Mutating a nanobody against a DUF551 domain-containing protein

The target is a DUF551 domain-containing protein from Pasteurellaceae.

Target sequence: MESPELVEHNGWIKCTDKLPTLRPTGSSTWVLLWGLEEETDNEETMFQGFMFKGGIFYSESGKCHQVTHWQPLPSPPVTK

Starting nanobody, with residues numbered sequentially: EVQLVESGGGLVQAGGSLRLSCVASGITIANHLMAWYRQPPGNERDWVATIFLDITAYADSVKGRFTVSRDNAKNTLYLQMNSLEPEDTATYYCWDDNNEIWGQGTLVTVSS

Here is the predicted structure of the unmutated complex.
């Protein structure tokens, strides 16, 4: 069993271990996703997206094919 | 000059309908996570509805009465409000979650 320290060091969270928290609006915040964005993709990659109610992940391209991991986006820089 | 501009608000009697529009300029919103919020007088901004592509979500208080939609050719977000109640009185704002931008708001007053 991997320790929480190894997961935090790597940063990736398995979707089978924990899913992003949904906001009251029905979606998670935007996060980094790891998986197959399109059904035709042959290799897993990193891309941005969110989870919507029902446990389905979306990117700007639409419903994601398979997402296995996620992690929070870094905090934005302080800007005005 | 990125802007969201709401319109269509006004005074309506209870049981009536209004359609709000939110026109985006300086950005294209077709693939954005967009939402409507409302701020009743003297209260905080409350979430009303969310739309992303063809998926939608609604607050319980408006479900079945309000419909959010989008016209990508006009770069415009809509909120159709039916069966309005005095409790729906608020300033309504559109929100672009991708860019974290608010519109200026449009006032809806529902009289009994």

All structures and changes in binding described here are computed predictions that no experiment has checked.

The first step makes L33R+D97G in the binder, and predicted affinity decreases sharply. L33 in CDR1 lies against target F50, while D97 in CDR3 forms a salt bridge with target R23 and a hydrogen bond with target W30. The variant cannot be placed reliably on the target. Glycine can make neither side-chain bond, and arginine puts a charge in a hydrophobic contact, so either could be responsible.

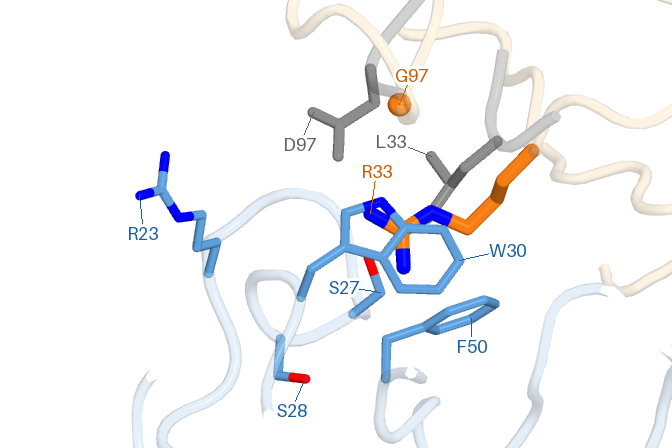
L33R+D97G near target R23, W30 and F50, with old side chains in gray, new ones in orange and target residues in blue. In every panel, a dashed line is a polar contact in that particular model; the description keeps to bonds found in a majority of the models.

L33F alone also brings a large decrease in predicted affinity, again with an uncertain binding mode. Phenylalanine keeps the hydrophobic character, which suggests that size or shape matters beside target F50.

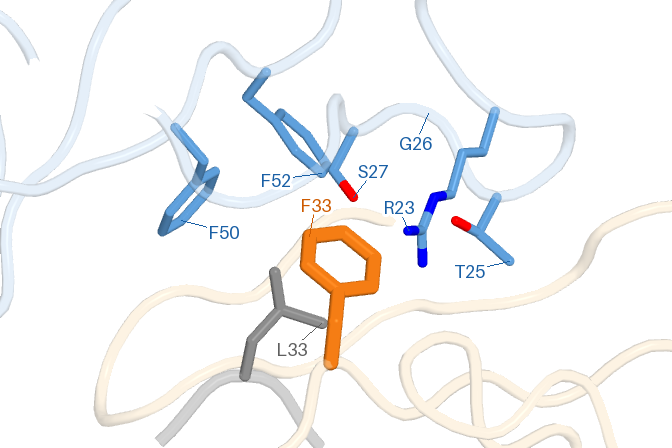
L33F with target T25, S27, F50 and F52.

With L53E+A57I, predicted affinity decreases. Both CDR2 residues start with only glancing contacts, L53 with target G62 and A57 with target T25, F52 and K53. The variant has no dependable pose, so contacts cannot show whether the new charge or the branched side chain is the problem.

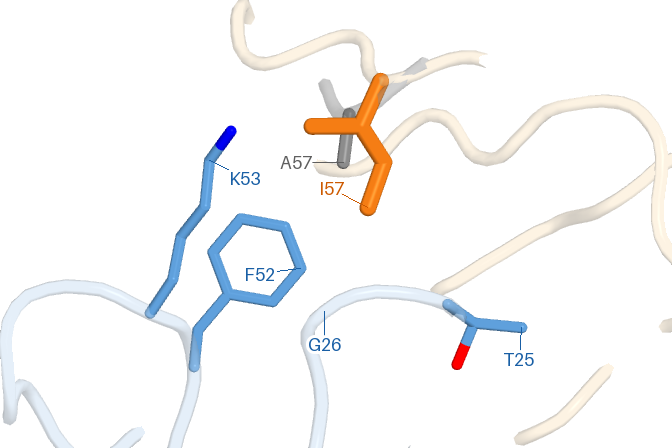
A57I with target T25, G26, F52 and K53.

Next comes A57Y, and predicted affinity increases. Where alanine hardly reaches the target, tyrosine rests against target T25, G26, F52 and K53. Its broad ring probably fills space that was left open. This variant replaces the starting design as the current lead, the reference for further mutations.

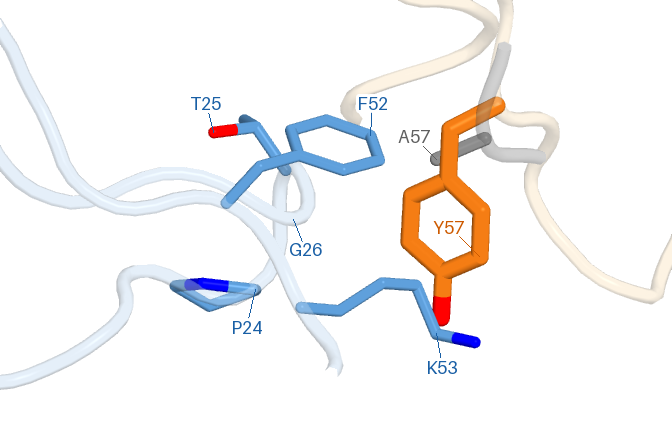
A57Y with target P24, T25, G26, F52 and K53.

Adding L53F decreases predicted affinity. Leucine only brushes target G62, whereas phenylalanine packs against target S61 and G62. The extra contact does not explain the loss, and the current lead keeps L53.

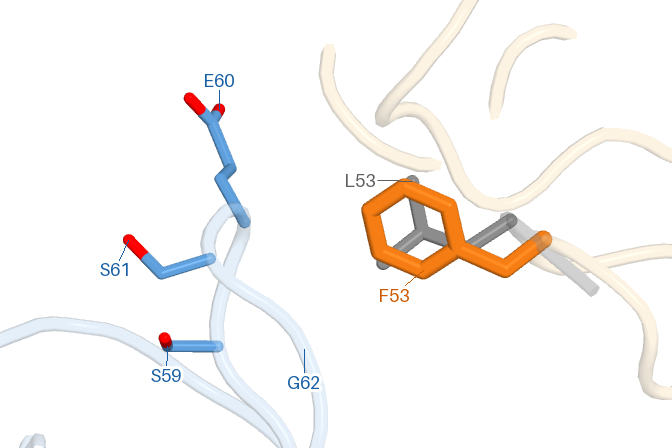
L53F beside the target loop from S59 to G62.

For N31L+Y57L, the decrease in predicted affinity is large. N31 in CDR1 sits against target E60, but leucine makes no lasting contact there. L57 still meets target F52 and K53 while losing target T25 and G26, and binder T50 now touches target F52. Both mutations give up contacts, so both may contribute.

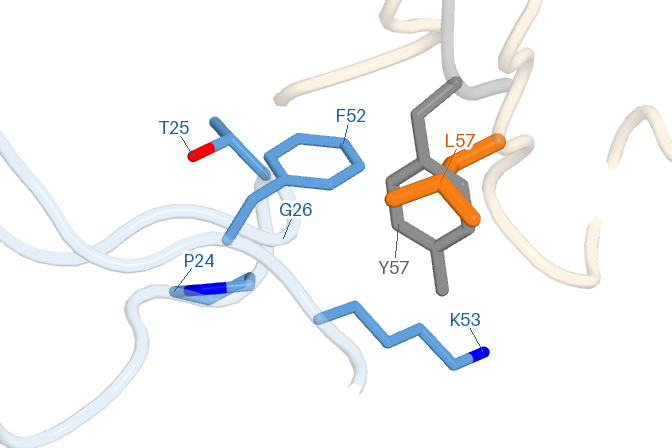
Y57L with target T25, G26, F52 and K53.

Predicted affinity also decreases steeply with F52M+D97L, which yields no reliable complex. Binder F52 in CDR2 normally packs against two aromatic strand residues, target F50 and Y58. Methionine replaces its flat ring with a flexible chain, and leucine cannot keep D97's salt bridge to target R23. Either loss could unsettle the interface.

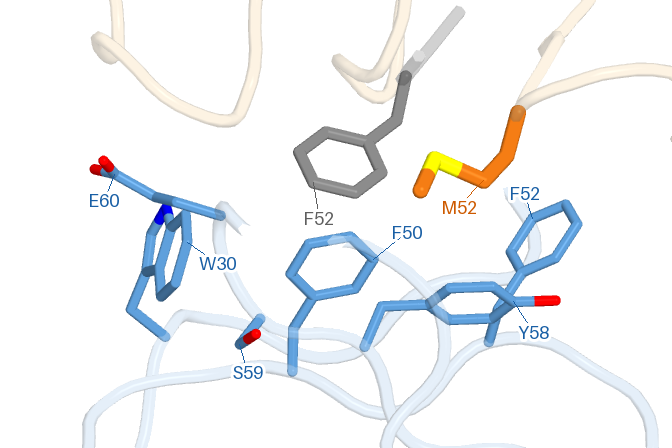
F52M with target W30, F50 and Y58.

L33F is tried again, now alongside Y57, and predicted affinity decreases. This time the complex can be modelled, with the ring touching target T25 and S27 as well as F50. Those added contacts bring no benefit. In both backgrounds, leucine appears to fit better.

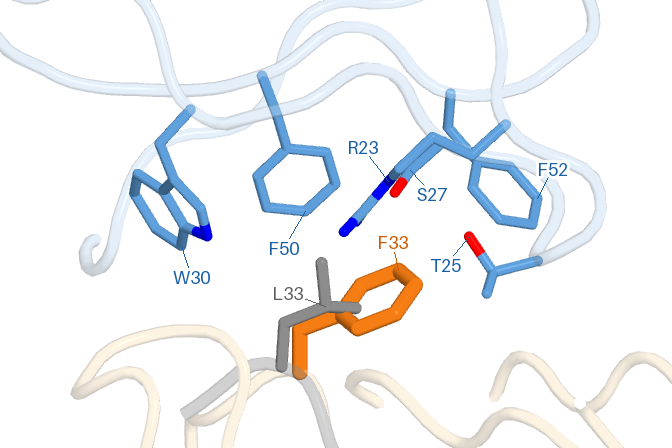
L33F with target T25, S27 and F50.

The CDR3 pair D97F+N98S causes a large decrease in predicted affinity. F97 lies against target R23, T29, W30 and F50 but forms no salt bridge, and serine only grazes target W30, where N98 had packed. Elsewhere, binder L33 and T50 pick up target F52, while binder I55 loses target Y58. The new hydrophobic contacts apparently cannot make up for what the pair removes.

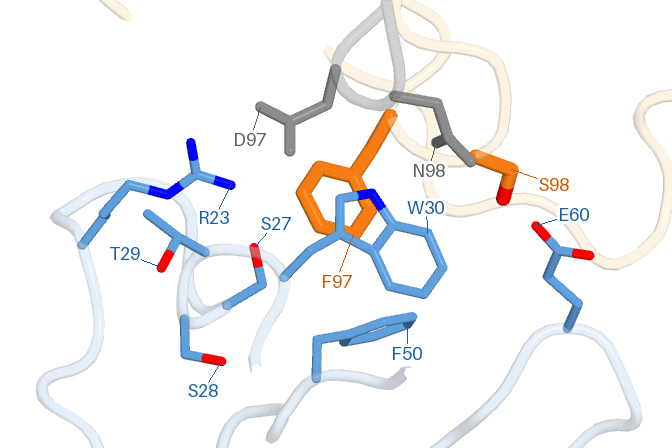
D97F+N98S with target R23, T29, W30, F50 and E60.

With F52Y+I55S in CDR2, predicted affinity decreases greatly and the pose becomes uncertain. In the current lead, binder F52 covers target F50 and Y58, and binder I55 covers target F52 and Y58. Each mutation brings a hydroxyl to this aromatic patch, and serine also removes bulk. Weaker hydrophobic packing is a plausible cause.

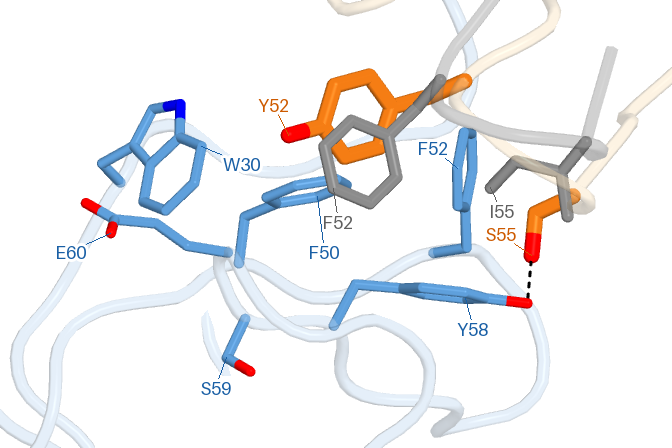
F52Y+I55S with target F50, F52 and Y58.

T50S+N98D likewise decreases predicted affinity sharply and leaves no trustworthy pose. T50 in CDR2 hydrogen-bonds to the backbone of target T25, and N98 rests on target W30. Serine keeps the hydroxyl but drops a methyl group, while aspartate adds a negative charge near target E60. Repulsion is possible, but this step cannot separate the two effects.

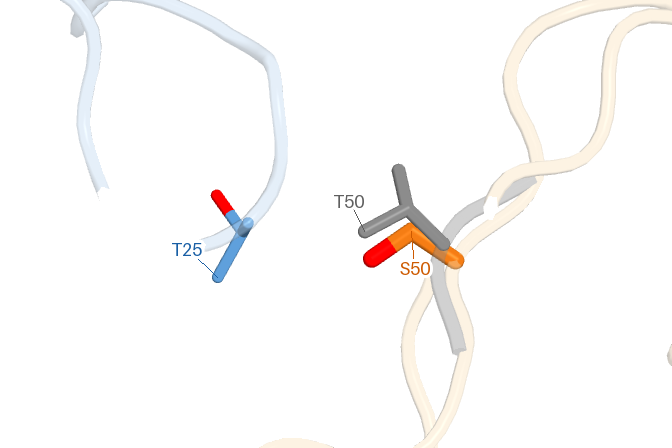
T50S with target T25, shown with the variant laid onto the earlier design's pose.

The step L53I+N98G gives another large decrease in predicted affinity, with the binder's placement unresolved. L53 has little contact to lose at target G62, whereas glycine removes the side chain that meets target W30. That makes N98G the likelier cause, though it is not tested alone.

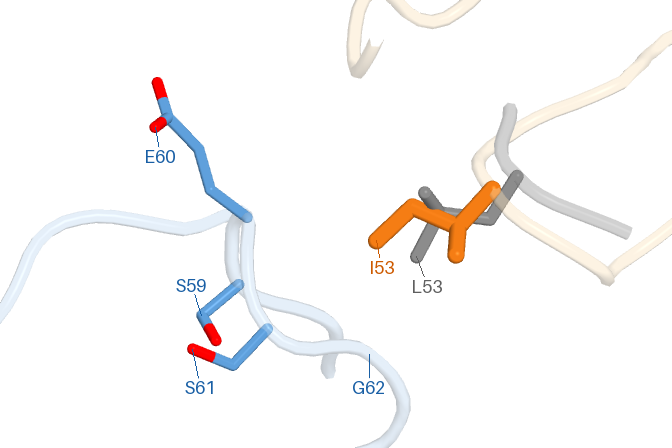
L53I beside target S59, E60, S61 and G62.

N98Y, as a single mutation, strongly decreases predicted affinity. Tyrosine keeps the contact with target W30 and also packs against target E60. Across the interface, however, binder I55 loses target Y58, binder Y57 loses target F52, and binder L33 gains target F52. The bulky ring may be nudging the whole binder into a poorer position.

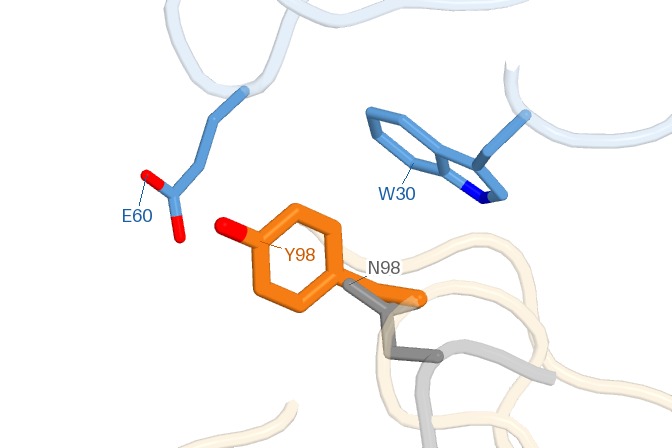
N98Y with target W30 and E60.

On making I55Y, predicted affinity decreases by a wide margin. Isoleucine spans target F52 and Y58, but tyrosine touches only the former, and binder L33 and F52 now meet target F52 too. This site seems better suited to a compact aliphatic side chain.

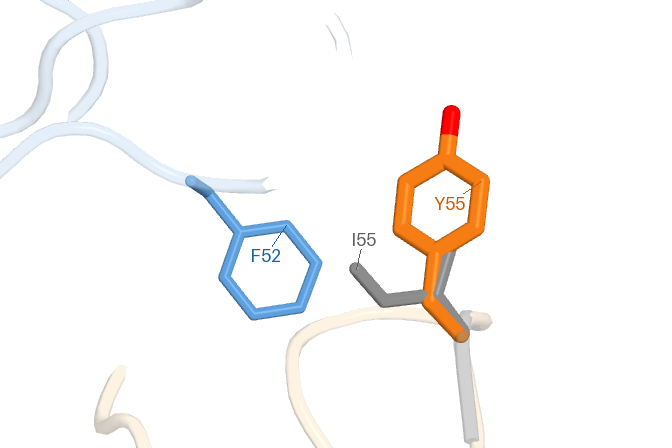
I55Y with target F52, shown with the old binder laid onto the new pose.

With I55L+E100K, predicted affinity increases, and both mutations enter the current lead. Leucine preserves the packing on target F52 and Y58. In CDR3, E100 has no persistent target contact, and lysine puts a positive charge near target R23, which would normally be unfavorable. Binder N31 gains a hydrogen bond to the backbone of target E60, while binder Y57 loses target F52. A subtle change in fit may underlie the gain, but neither mutation can be credited alone.

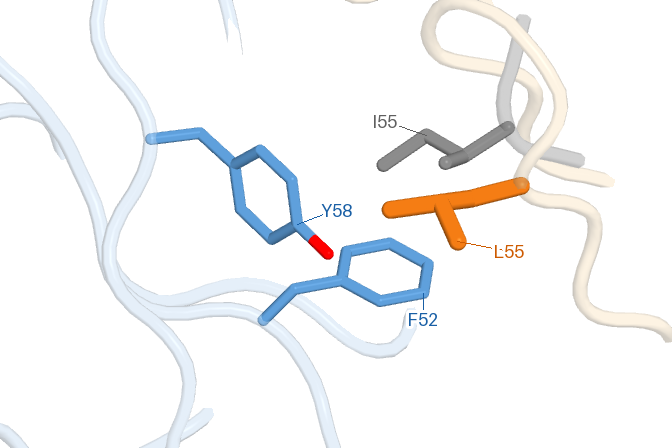
I55L with target F52 and Y58.

A30S+L53F increases predicted affinity further and becomes the current lead. Position 30 in CDR1 stays free of stable target contacts as either alanine or serine. F53 again turns a light touch on target G62 into packing on target S61 and G62. Since L53F alone was unfavorable earlier, the difference may come from S30, from the intervening I55L+E100K, or from their combination.

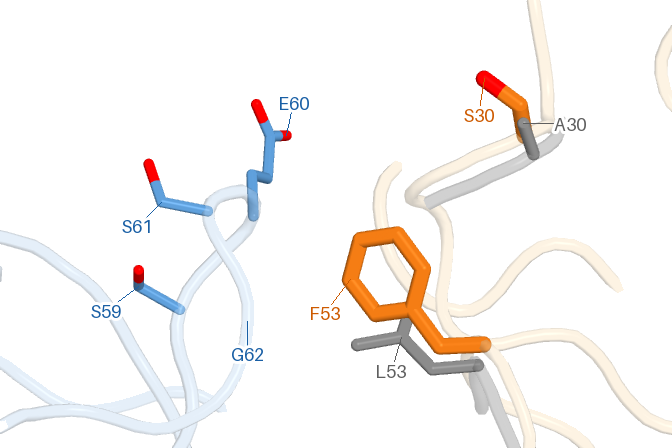
A30S+L53F with the target loop from S59 to G62.

Predicted affinity decreases substantially with F53T+N98V. Threonine loses hold of target S61 and G62. Valine scarcely meets target W30 and cannot form the hydrogen bond that N98 makes to target E60 in the current lead. Binder N31 also stops packing against target E60, so the pair probably loosens the grip on this whole loop.

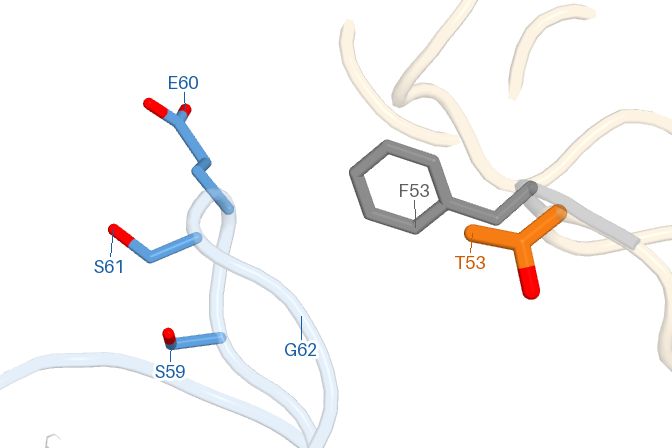
F53T with target S59, E60, S61 and G62.

Y57I produces a large decrease in predicted affinity. Tyrosine reaches target T25, G26 and K53, while isoleucine keeps only target K53. As with leucine at this position, the aliphatic side chain seems unable to span the gap to the T25 loop.

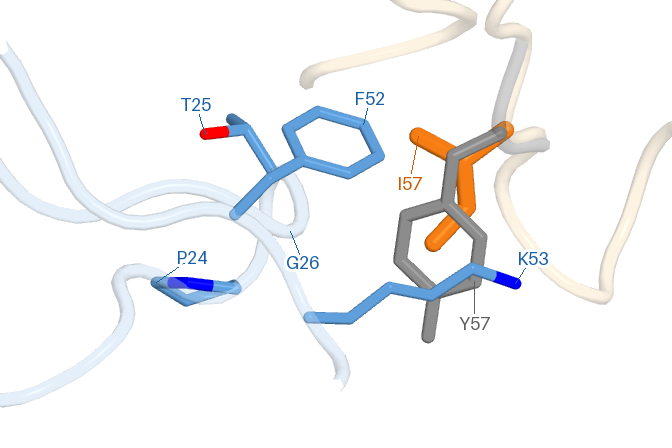
Y57I with target T25, G26 and K53.

The best design is therefore the current lead, carrying A30S+L53F+I55L+A57Y+E100K. Its predicted affinity is far higher than that of the starting nanobody, and its interface is modelled with confidence.

Final sequence: EVQLVESGGGLVQAGGSLRLSCVASGITISNHLMAWYRQPPGNERDWVATIFFDLTYYADSVKGRFTVSRDNAKNTLYLQMNSLEPEDTATYYCWDDNNKIWGQGTLVTVSS

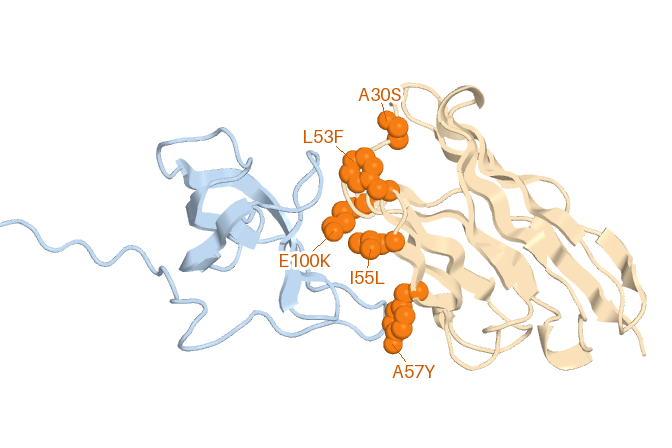
The final complex, with the target in pale blue, the binder in pale orange and side chains that differ from the start as orange spheres.

For this target, the predictions favor closely fitted hydrophobic side chains on the aromatic patch: binder L33 on target F50, binder F52 on target F50 and Y58, and binder L55 on target F52 and Y58. They also favor tyrosine at binder position 57, reaching target T25, G26 and K53, the one gain traced to a single mutation. Along the same target loop, framework W47 packs on target P24 and T25, and binder T50 hydrogen-bonds to the T25 backbone.

The polar side of the interface appears to need an acid at binder position 97, bonding to target R23 and W30, and asparagine at 98, meeting target W30 and E60. Binder N31 adds a hydrogen bond to the backbone of target E60. Binder F53 against target S61 and G62 is favored only in the company of the other retained mutations, and the separate value of S30 and K100 is unknown.

The predictions argue against aromatic rings at binder positions 33, 55 and 98, and against aliphatic replacements for Y57. Every variant that replaces binder F52, D97 or N98 also fares much worse, though most carry a second mutation. At this site, added contacts are a poor guide unless the existing packing and polar bonds survive.